# Editing a nanobody against a NUDIX domain protein

The nanobody covers a patch of loops and neighbouring strands on a NUDIX domain-containing protein from a Deltaproteobacteria bacterium, a surface that mixes aromatic, aliphatic and acidic side chains.

Target: MMIRPGVSAVILGPEGVLLQHRSDNYLWGLPGGAVEPGESVREALAREVREETGLEVEPLRLVGVYSSPEHHQIITYPDGNVIHYVSSCFECRITGGTIACGPESLACAWFDPERLPPDLMPISSIRIRDTLAREVSAFIR

Starting nanobody: QLQLVESGGGLVQAGGSMRLSCAASRNIDDFVLGWHRQAPGKQRELVAKIARTSTYYADSVKGRFTISRDNTKNTVYLQMNSLKVEDTAVYYCAAVDIETEQFYWGQGTQVTVSS

Co-folded model of the target and the binder:
Amino acid sequence: MMIRPGVSAVILGPEGVLLQHRSDNYLWGLPGGAVEPGESVREALAREVREETGLEVEPLRLVGVYSSPEHHQIITYPDGNVIHYVSSCFECRITGGTIACGPESLACAWFDPERLPPDLMPISSIRIRDTLAREVSAFIR
Amino acid sequence: QLQLVESGGGLVQAGGSMRLSCAASRNIDDFVLGWHRQAPGKQRELVAKIARTSTYYADSVKGRFTISRDNTKNTVYLQMNSLKVEDTAVYYCAAVDIETEQFYWGQGTQVTVSS
């Protein structure tokens, strides 16, 4: 099992929160992924959102850092690979682009935060709730 | 743990129909279930999945295949109609536990479509 840094984006609009339907685990989730060697978290965030949704975004604030196994930060992939993420979640605003699902995504759609899909990754539900809590300080989880 | 056992595969003529079944060892209410396939020399691909409120189908099977589930029997089905030779593959049942995100695979069942 290896530890990897990650990023995720909460993108809010009039119709709710933007989610992507993942091709790798059958679940809906927030846009995001691993930070690659040589990238800042800002660069990784922009790249992952662009690749998965077609959108250009910038972070408005850090919602939290998520590292605990109790917050679903140990992921077993279908190929049997196990990764422990230390992940930064950002509330983002759209600065450009139009929604176009990437090849790793089955669909992208807006969801009302009060009617999230039941097949949403639990960590995504937690991050959305944390974002909407509007706390001054970022969550440490 | 969850065990998945596929059945119903075999040989079928092009244009024919076949129904695959996947029996789960326990209650499947909190799982998303699906079918993957792997043709010789190709990567395993998602064919269909079913959540409580939605289904997904690969473009290559839309209109021909139907996924369904019977939670009282802990079973998921894949009805395959209008079969083509390119549907020949090993078909794998899969499930993901929504809470833990743990993935489970069956052993697979061979489907062979002859011309």

All structures and affinity changes here are computed estimates, not measurements. Numbering runs sequentially along each chain, not by an antibody scheme. Each design edits the incumbent, the best nanobody so far, and residues belong to the nanobody unless marked as the target's.

## Design 1

With tyrosine in place of Glu101 and tryptophan in place of Phe103, predicted affinity decreases sharply. In the incumbent's CDR3, Glu101 lies against target Leu27, Met121 and Pro122, and Phe103 against target Asn25, Tyr26 and Pro78. No reliable pose emerges, perhaps because the larger rings crowd these surfaces.

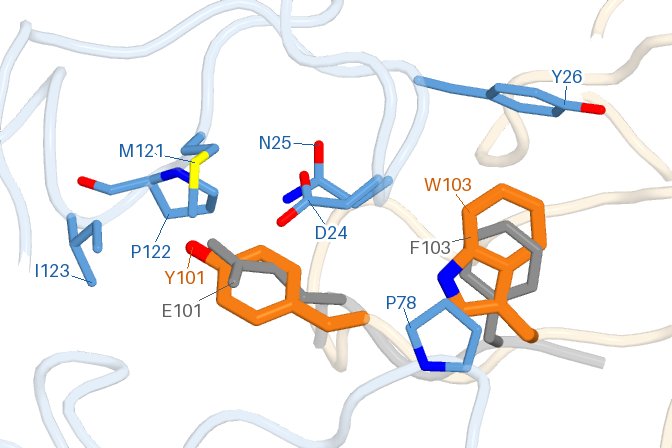
Tyr101 and Trp103 near target Tyr26, Pro78 and Met121, with old side chains gray, new ones orange and target residues blue. In every panel, a dashed line is a polar contact in that particular model; a bond that most other predictions lack is treated as absent in the text.

## Design 2

Glycine in place of Glu101 greatly decreases predicted affinity. It removes the side chain that meets target Leu27, Met121 and Pro122, but the resulting complex is too uncertain to establish a cause.

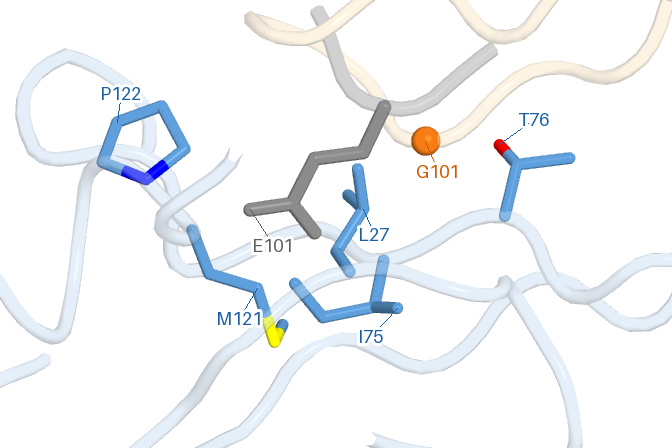
Glycine in place of Glu101, near target Leu27, Met121 and Pro122.

## Design 3

Phenylalanine in place of Val96 brings a large decrease in predicted affinity. This CDR3 valine rests on target Tyr26 and Leu27. The variant has no dependable pose, possibly for lack of room for a ring.

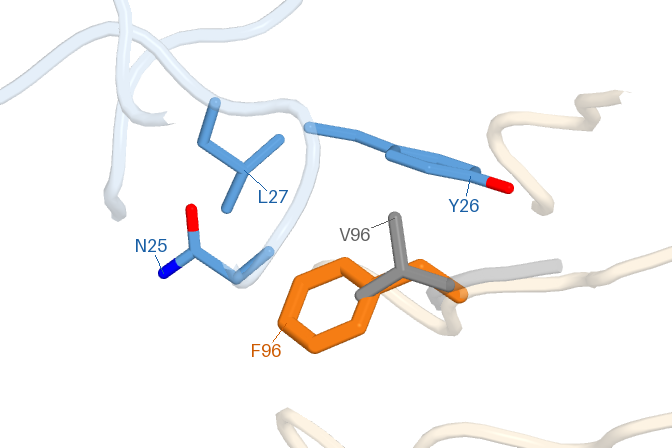
Phenylalanine in place of Val96, beside target Asn25, Tyr26 and Leu27.

## Design 4

This design has histidine in place of Arg52, tyrosine in place of Ser54 and isoleucine in place of Phe103, and predicted affinity increases. In CDR2, Arg52 has no stable partner and Ser54 only grazes target Asp119. Now His52 brushes target Pro118 and Tyr54 rests on it, a common pairing of aromatic ring and proline.

Ile103 keeps target Asn25 and Tyr26 but gives up Pro78. Elsewhere, Val32 trades target Tyr26 for Asp119, and framework His36 loses its hydrogen bond to that tyrosine. No single edit can be credited, and all three carry forward.

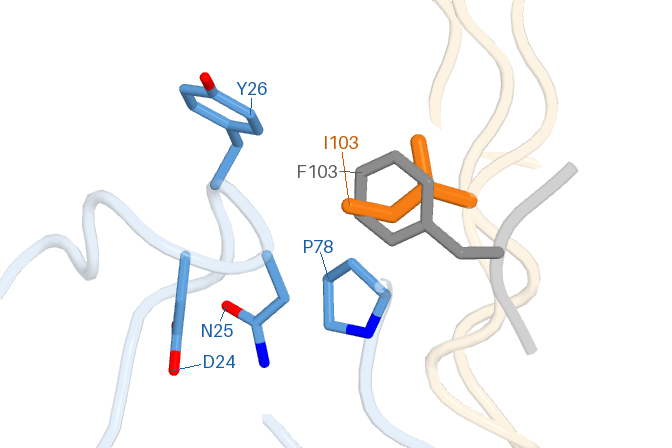
Isoleucine in place of Phe103, near target Asn25, Tyr26 and Pro78.

## Design 5

With asparagine in place of Lys49, predicted affinity decreases. The CDR2 lysine forms a salt bridge with target Asp119 and hydrogen bonds to the target's His21 and Tyr26 backbone. Asparagine makes only faint contact with the latter two. Short and neutral, it probably lacks the reach and charge for this network.

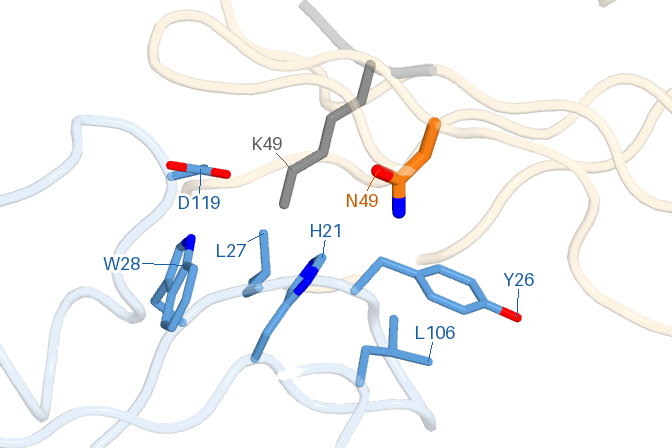
Asparagine in place of Lys49, among target His21, Tyr26 and Asp119.

## Design 6

Serine in place of Val32, together with glycine in place of Glu101, increases predicted affinity. In CDR1, Ser32 keeps valine's contact with target Asp119 and adds a hydrogen bond, as suits a hydroxyl beside a carboxylate. Gly101 gives up target Met121 and skims target Asn25 and Leu27.

The same glycine fares badly in design 2, so either serine compensates or the intervening edits change its effect. Both edits join the incumbent.

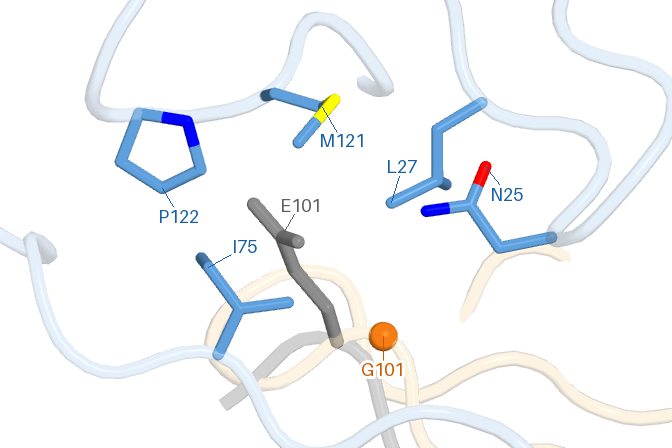
Glycine in place of Glu101, near target Asn25, Leu27 and Met121.

## Design 7

Leucine in place of Ile98 decreases predicted affinity steeply. Ile98, in CDR3, sits against target Asp119, while the leucine variant cannot be placed confidently. Branching may matter, but the contacts do not explain so large an effect.

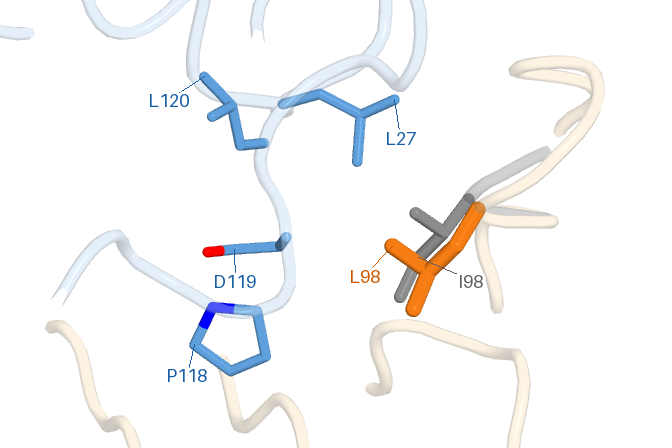
Leucine in place of Ile98, near target Leu27, Pro118 and Asp119.

## Design 8

With valine in place of Lys49 and methionine in place of His52, predicted affinity decreases greatly. The incumbent's His52 now leans on target Pro118, while Lys49 holds its polar network. No trustworthy pose results. Valine can form neither the salt bridge nor the side-chain hydrogen bonds, a likely cost, though methionine may contribute.

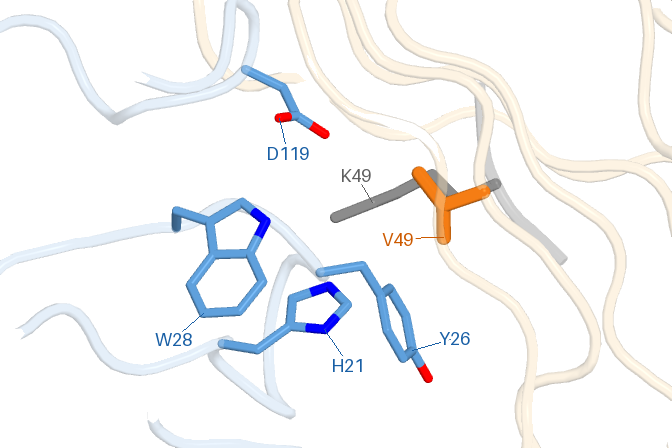
Valine in place of Lys49, laid onto the earlier pose beside target His21, Tyr26 and Asp119.

## Design 9

The edits are leucine in place of Ser32, threonine in place of Ala51 and aspartate in place of Glu99. Predicted affinity decreases sharply. Leu32 loses the hydrogen bond to target Asp119. Where Ala51 fits against target Pro118 and Asp119, Thr51 hardly meets the proline. Asp99 still touches target His72, but without glutamate's hydrogen bond. Any of these losses could matter.

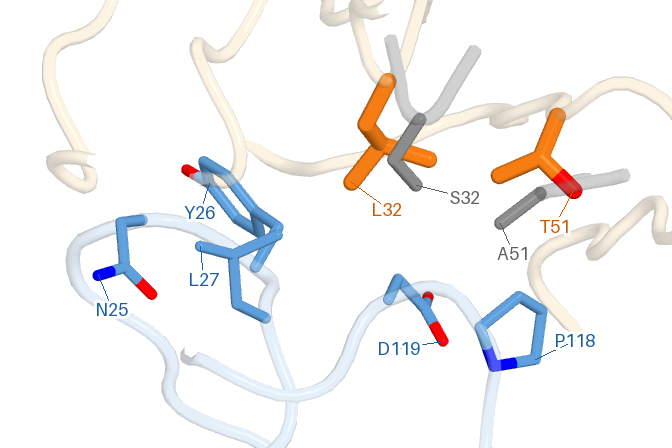
Leu32 and Thr51 near target Tyr26, Pro118 and Asp119.

## Design 10

Combining glutamate in place of Ser32, tryptophan in place of Tyr54 and valine in place of Ile98 strongly decreases predicted affinity. In the incumbent, Ser32 and Ile98 meet target Asp119, and Tyr54 spreads over target Phe111, Pro117 and Pro118. The new pose is unresolved. Repulsion between Glu32 and target Asp119 is plausible, but that edit is not isolated.

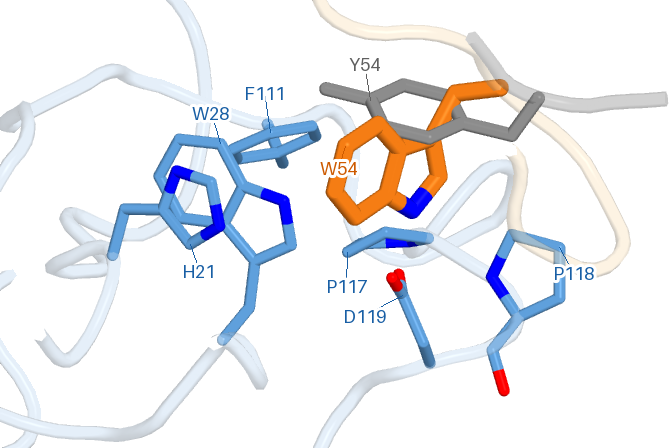
Tryptophan in place of Tyr54, laid onto the earlier pose near target Phe111, Pro117 and Pro118.

## Design 11

For tyrosine in place of Lys49 and isoleucine in place of Val96, the decrease in predicted affinity is large. Tyrosine removes the charge facing target Asp119, and isoleucine adds bulk where valine meets target Asn25 and Leu27. With no credible pose, either remains suspect.

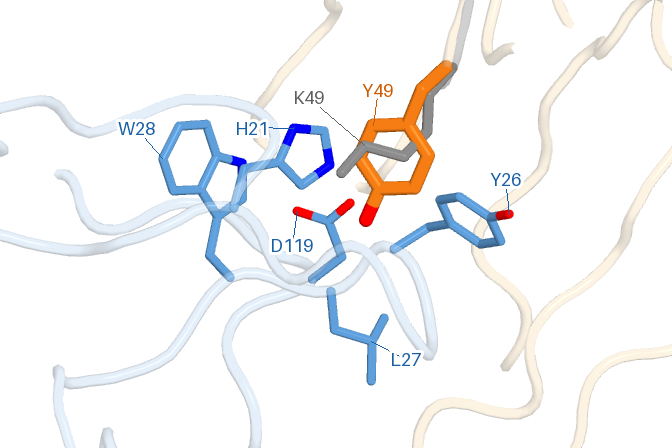
Tyrosine in place of Lys49, laid onto the earlier pose beside target His21, Tyr26 and Asp119.

## Design 12

Histidine in place of Ile103 greatly decreases predicted affinity. Isoleucine lies against target Asn25 and Tyr26. A polar ring may suit that spot less than a hydrocarbon side chain, although the model is too uncertain to show it.

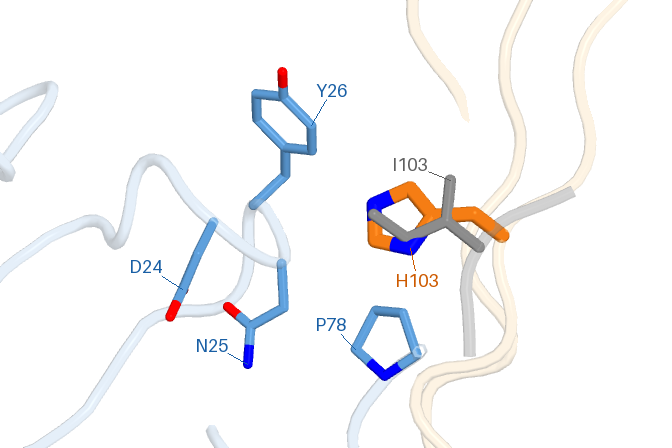
Histidine in place of Ile103, near target Asp24, Asn25 and Tyr26.

## Design 13

With phenylalanine in place of Tyr56 and serine in place of Ile103, predicted affinity decreases steeply. The CDR2 ring that meets target His21 loses its hydroxyl, and serine offers little nonpolar surface to target Tyr26. No convincing pose is found. The result echoes design 12, but either edit could be responsible.

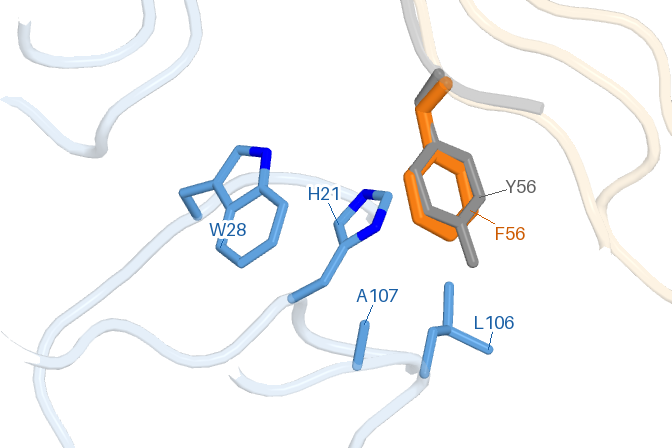
Phenylalanine in place of Tyr56, near target His21, Trp28 and Leu106.

## Design 14

Glycine in place of Val96 increases predicted affinity. Valine's contacts with target Asn25 and Leu27 disappear, glycine only brushes target Tyr26, and the nanobody shifts. His36 and the Gly34 backbone now hydrogen-bond to that tyrosine, and framework Leu46 reaches target His21. The shift costs Ser32 its hydrogen bond and Ile98 its contact, both with target Asp119.

Removing the side chain seems to let target Tyr26 settle against the nanobody, consistent with the decreases for larger residues in designs 3 and 11. Gly96 carries forward.

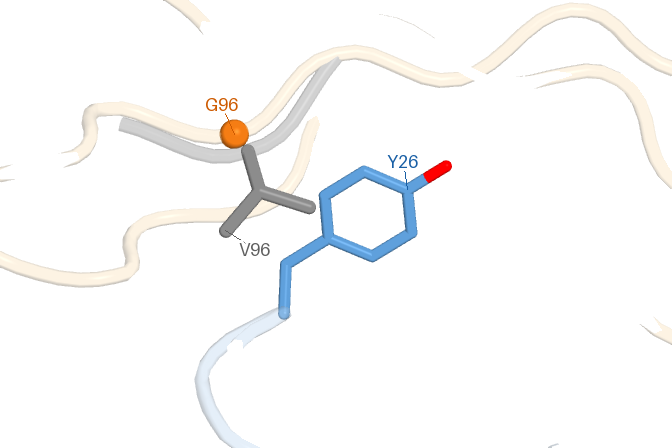
Glycine in place of Val96 beside target Tyr26, with the old binder laid onto the new pose.

## Design 15

This design puts isoleucine in place of Tyr56, isoleucine in place of Ala94 and glutamine in place of Gly101, and predicted affinity decreases sharply. Tyr56 by now covers target Trp28, Ala109 and Phe111, of which Ile56 keeps only the tryptophan. Ile94 still touches target Tyr26, and Gln101 engages target Leu27 and Met121.

The pose moves, giving Ser32 hydrogen bonds but breaking the one from Gly34 and pulling Leu46 off target His21 and Trp28. The gains apparently fail to offset the lost fit.

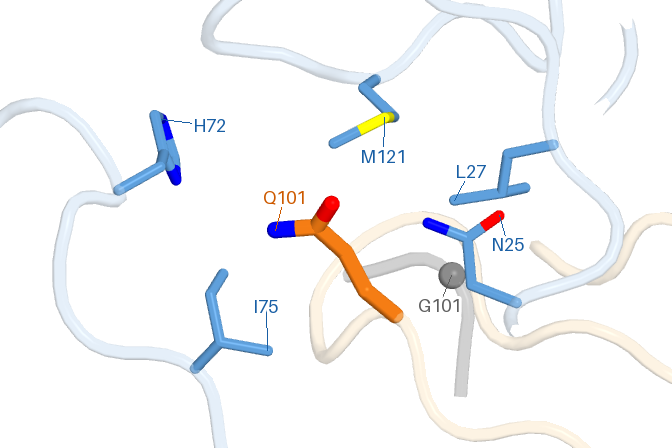
Glutamine in place of Gly101 near target Leu27 and Met121, with the old binder laid onto the new pose.

## Design 16

Arginine in place of Ser32 brings a large decrease in predicted affinity. Serine sits against target Asp119, and despite its complementary charge, arginine yields no reliable pose. It is probably too long for the site.

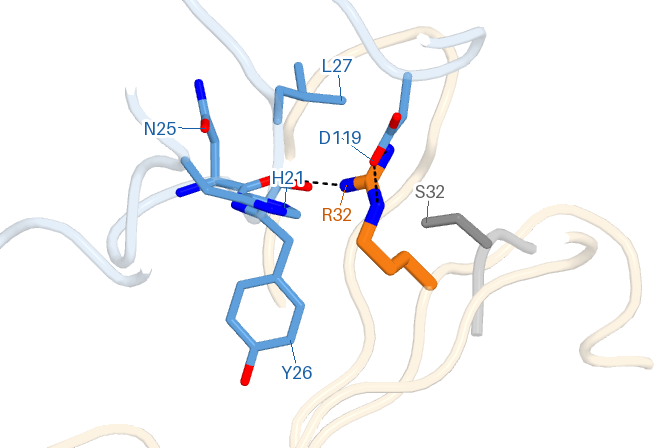
Arginine in place of Ser32, near target Tyr26, Leu27 and Asp119.

## What this target wants

Design 14 is the overall best, with a confidently modelled interface and predicted affinity far above the start. It carries Ser32, His52, Tyr54, Gly96, Gly101 and Ile103.

Final nanobody: QLQLVESGGGLVQAGGSMRLSCAASRNIDDFSLGWHRQAPGKQRELVAKIAHTYTYYADSVKGRFTISRDNTKNTVYLQMNSLKVEDTAVYYCAAGDIETGQIYWGQGTQVTVSS

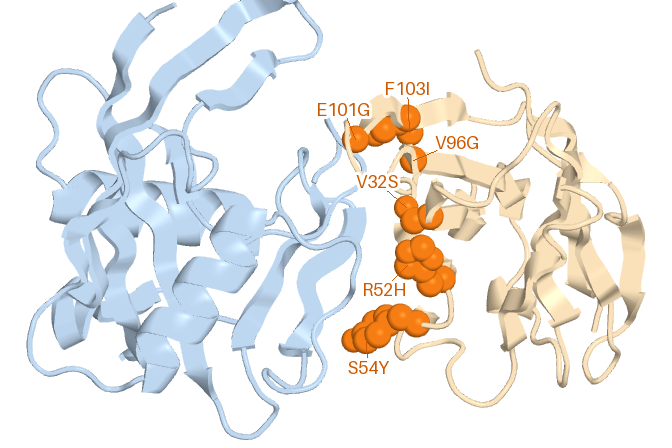
The final complex, with the target pale blue, the binder pale orange and side chains that differ from the start as orange spheres.

The predictions favor making room for target Tyr26: glycine at 96, hydrogen bonds from His36 and the Gly34 backbone, and nonpolar contact from Ala94 and Ile103. They also favor a long, positive Lys49 linking target His21, Tyr26 and Asp119, with small Ser32 and Ala51 beside the aspartate. Aromatic His52, Tyr54 and Tyr56 cover the target's Pro118, Phe111 and Trp28, while Leu46 lies along the target strand at Leu106 and Ala107.

Single edits argue against a short, neutral residue at 49, bulk at 32 or 96, leucine at 98 and a polar ring at 103. The preferences at 51, 52, 54, 56 and 94 rest on combined edits and are less certain, and glycine at 101 is favored only in company with other changes.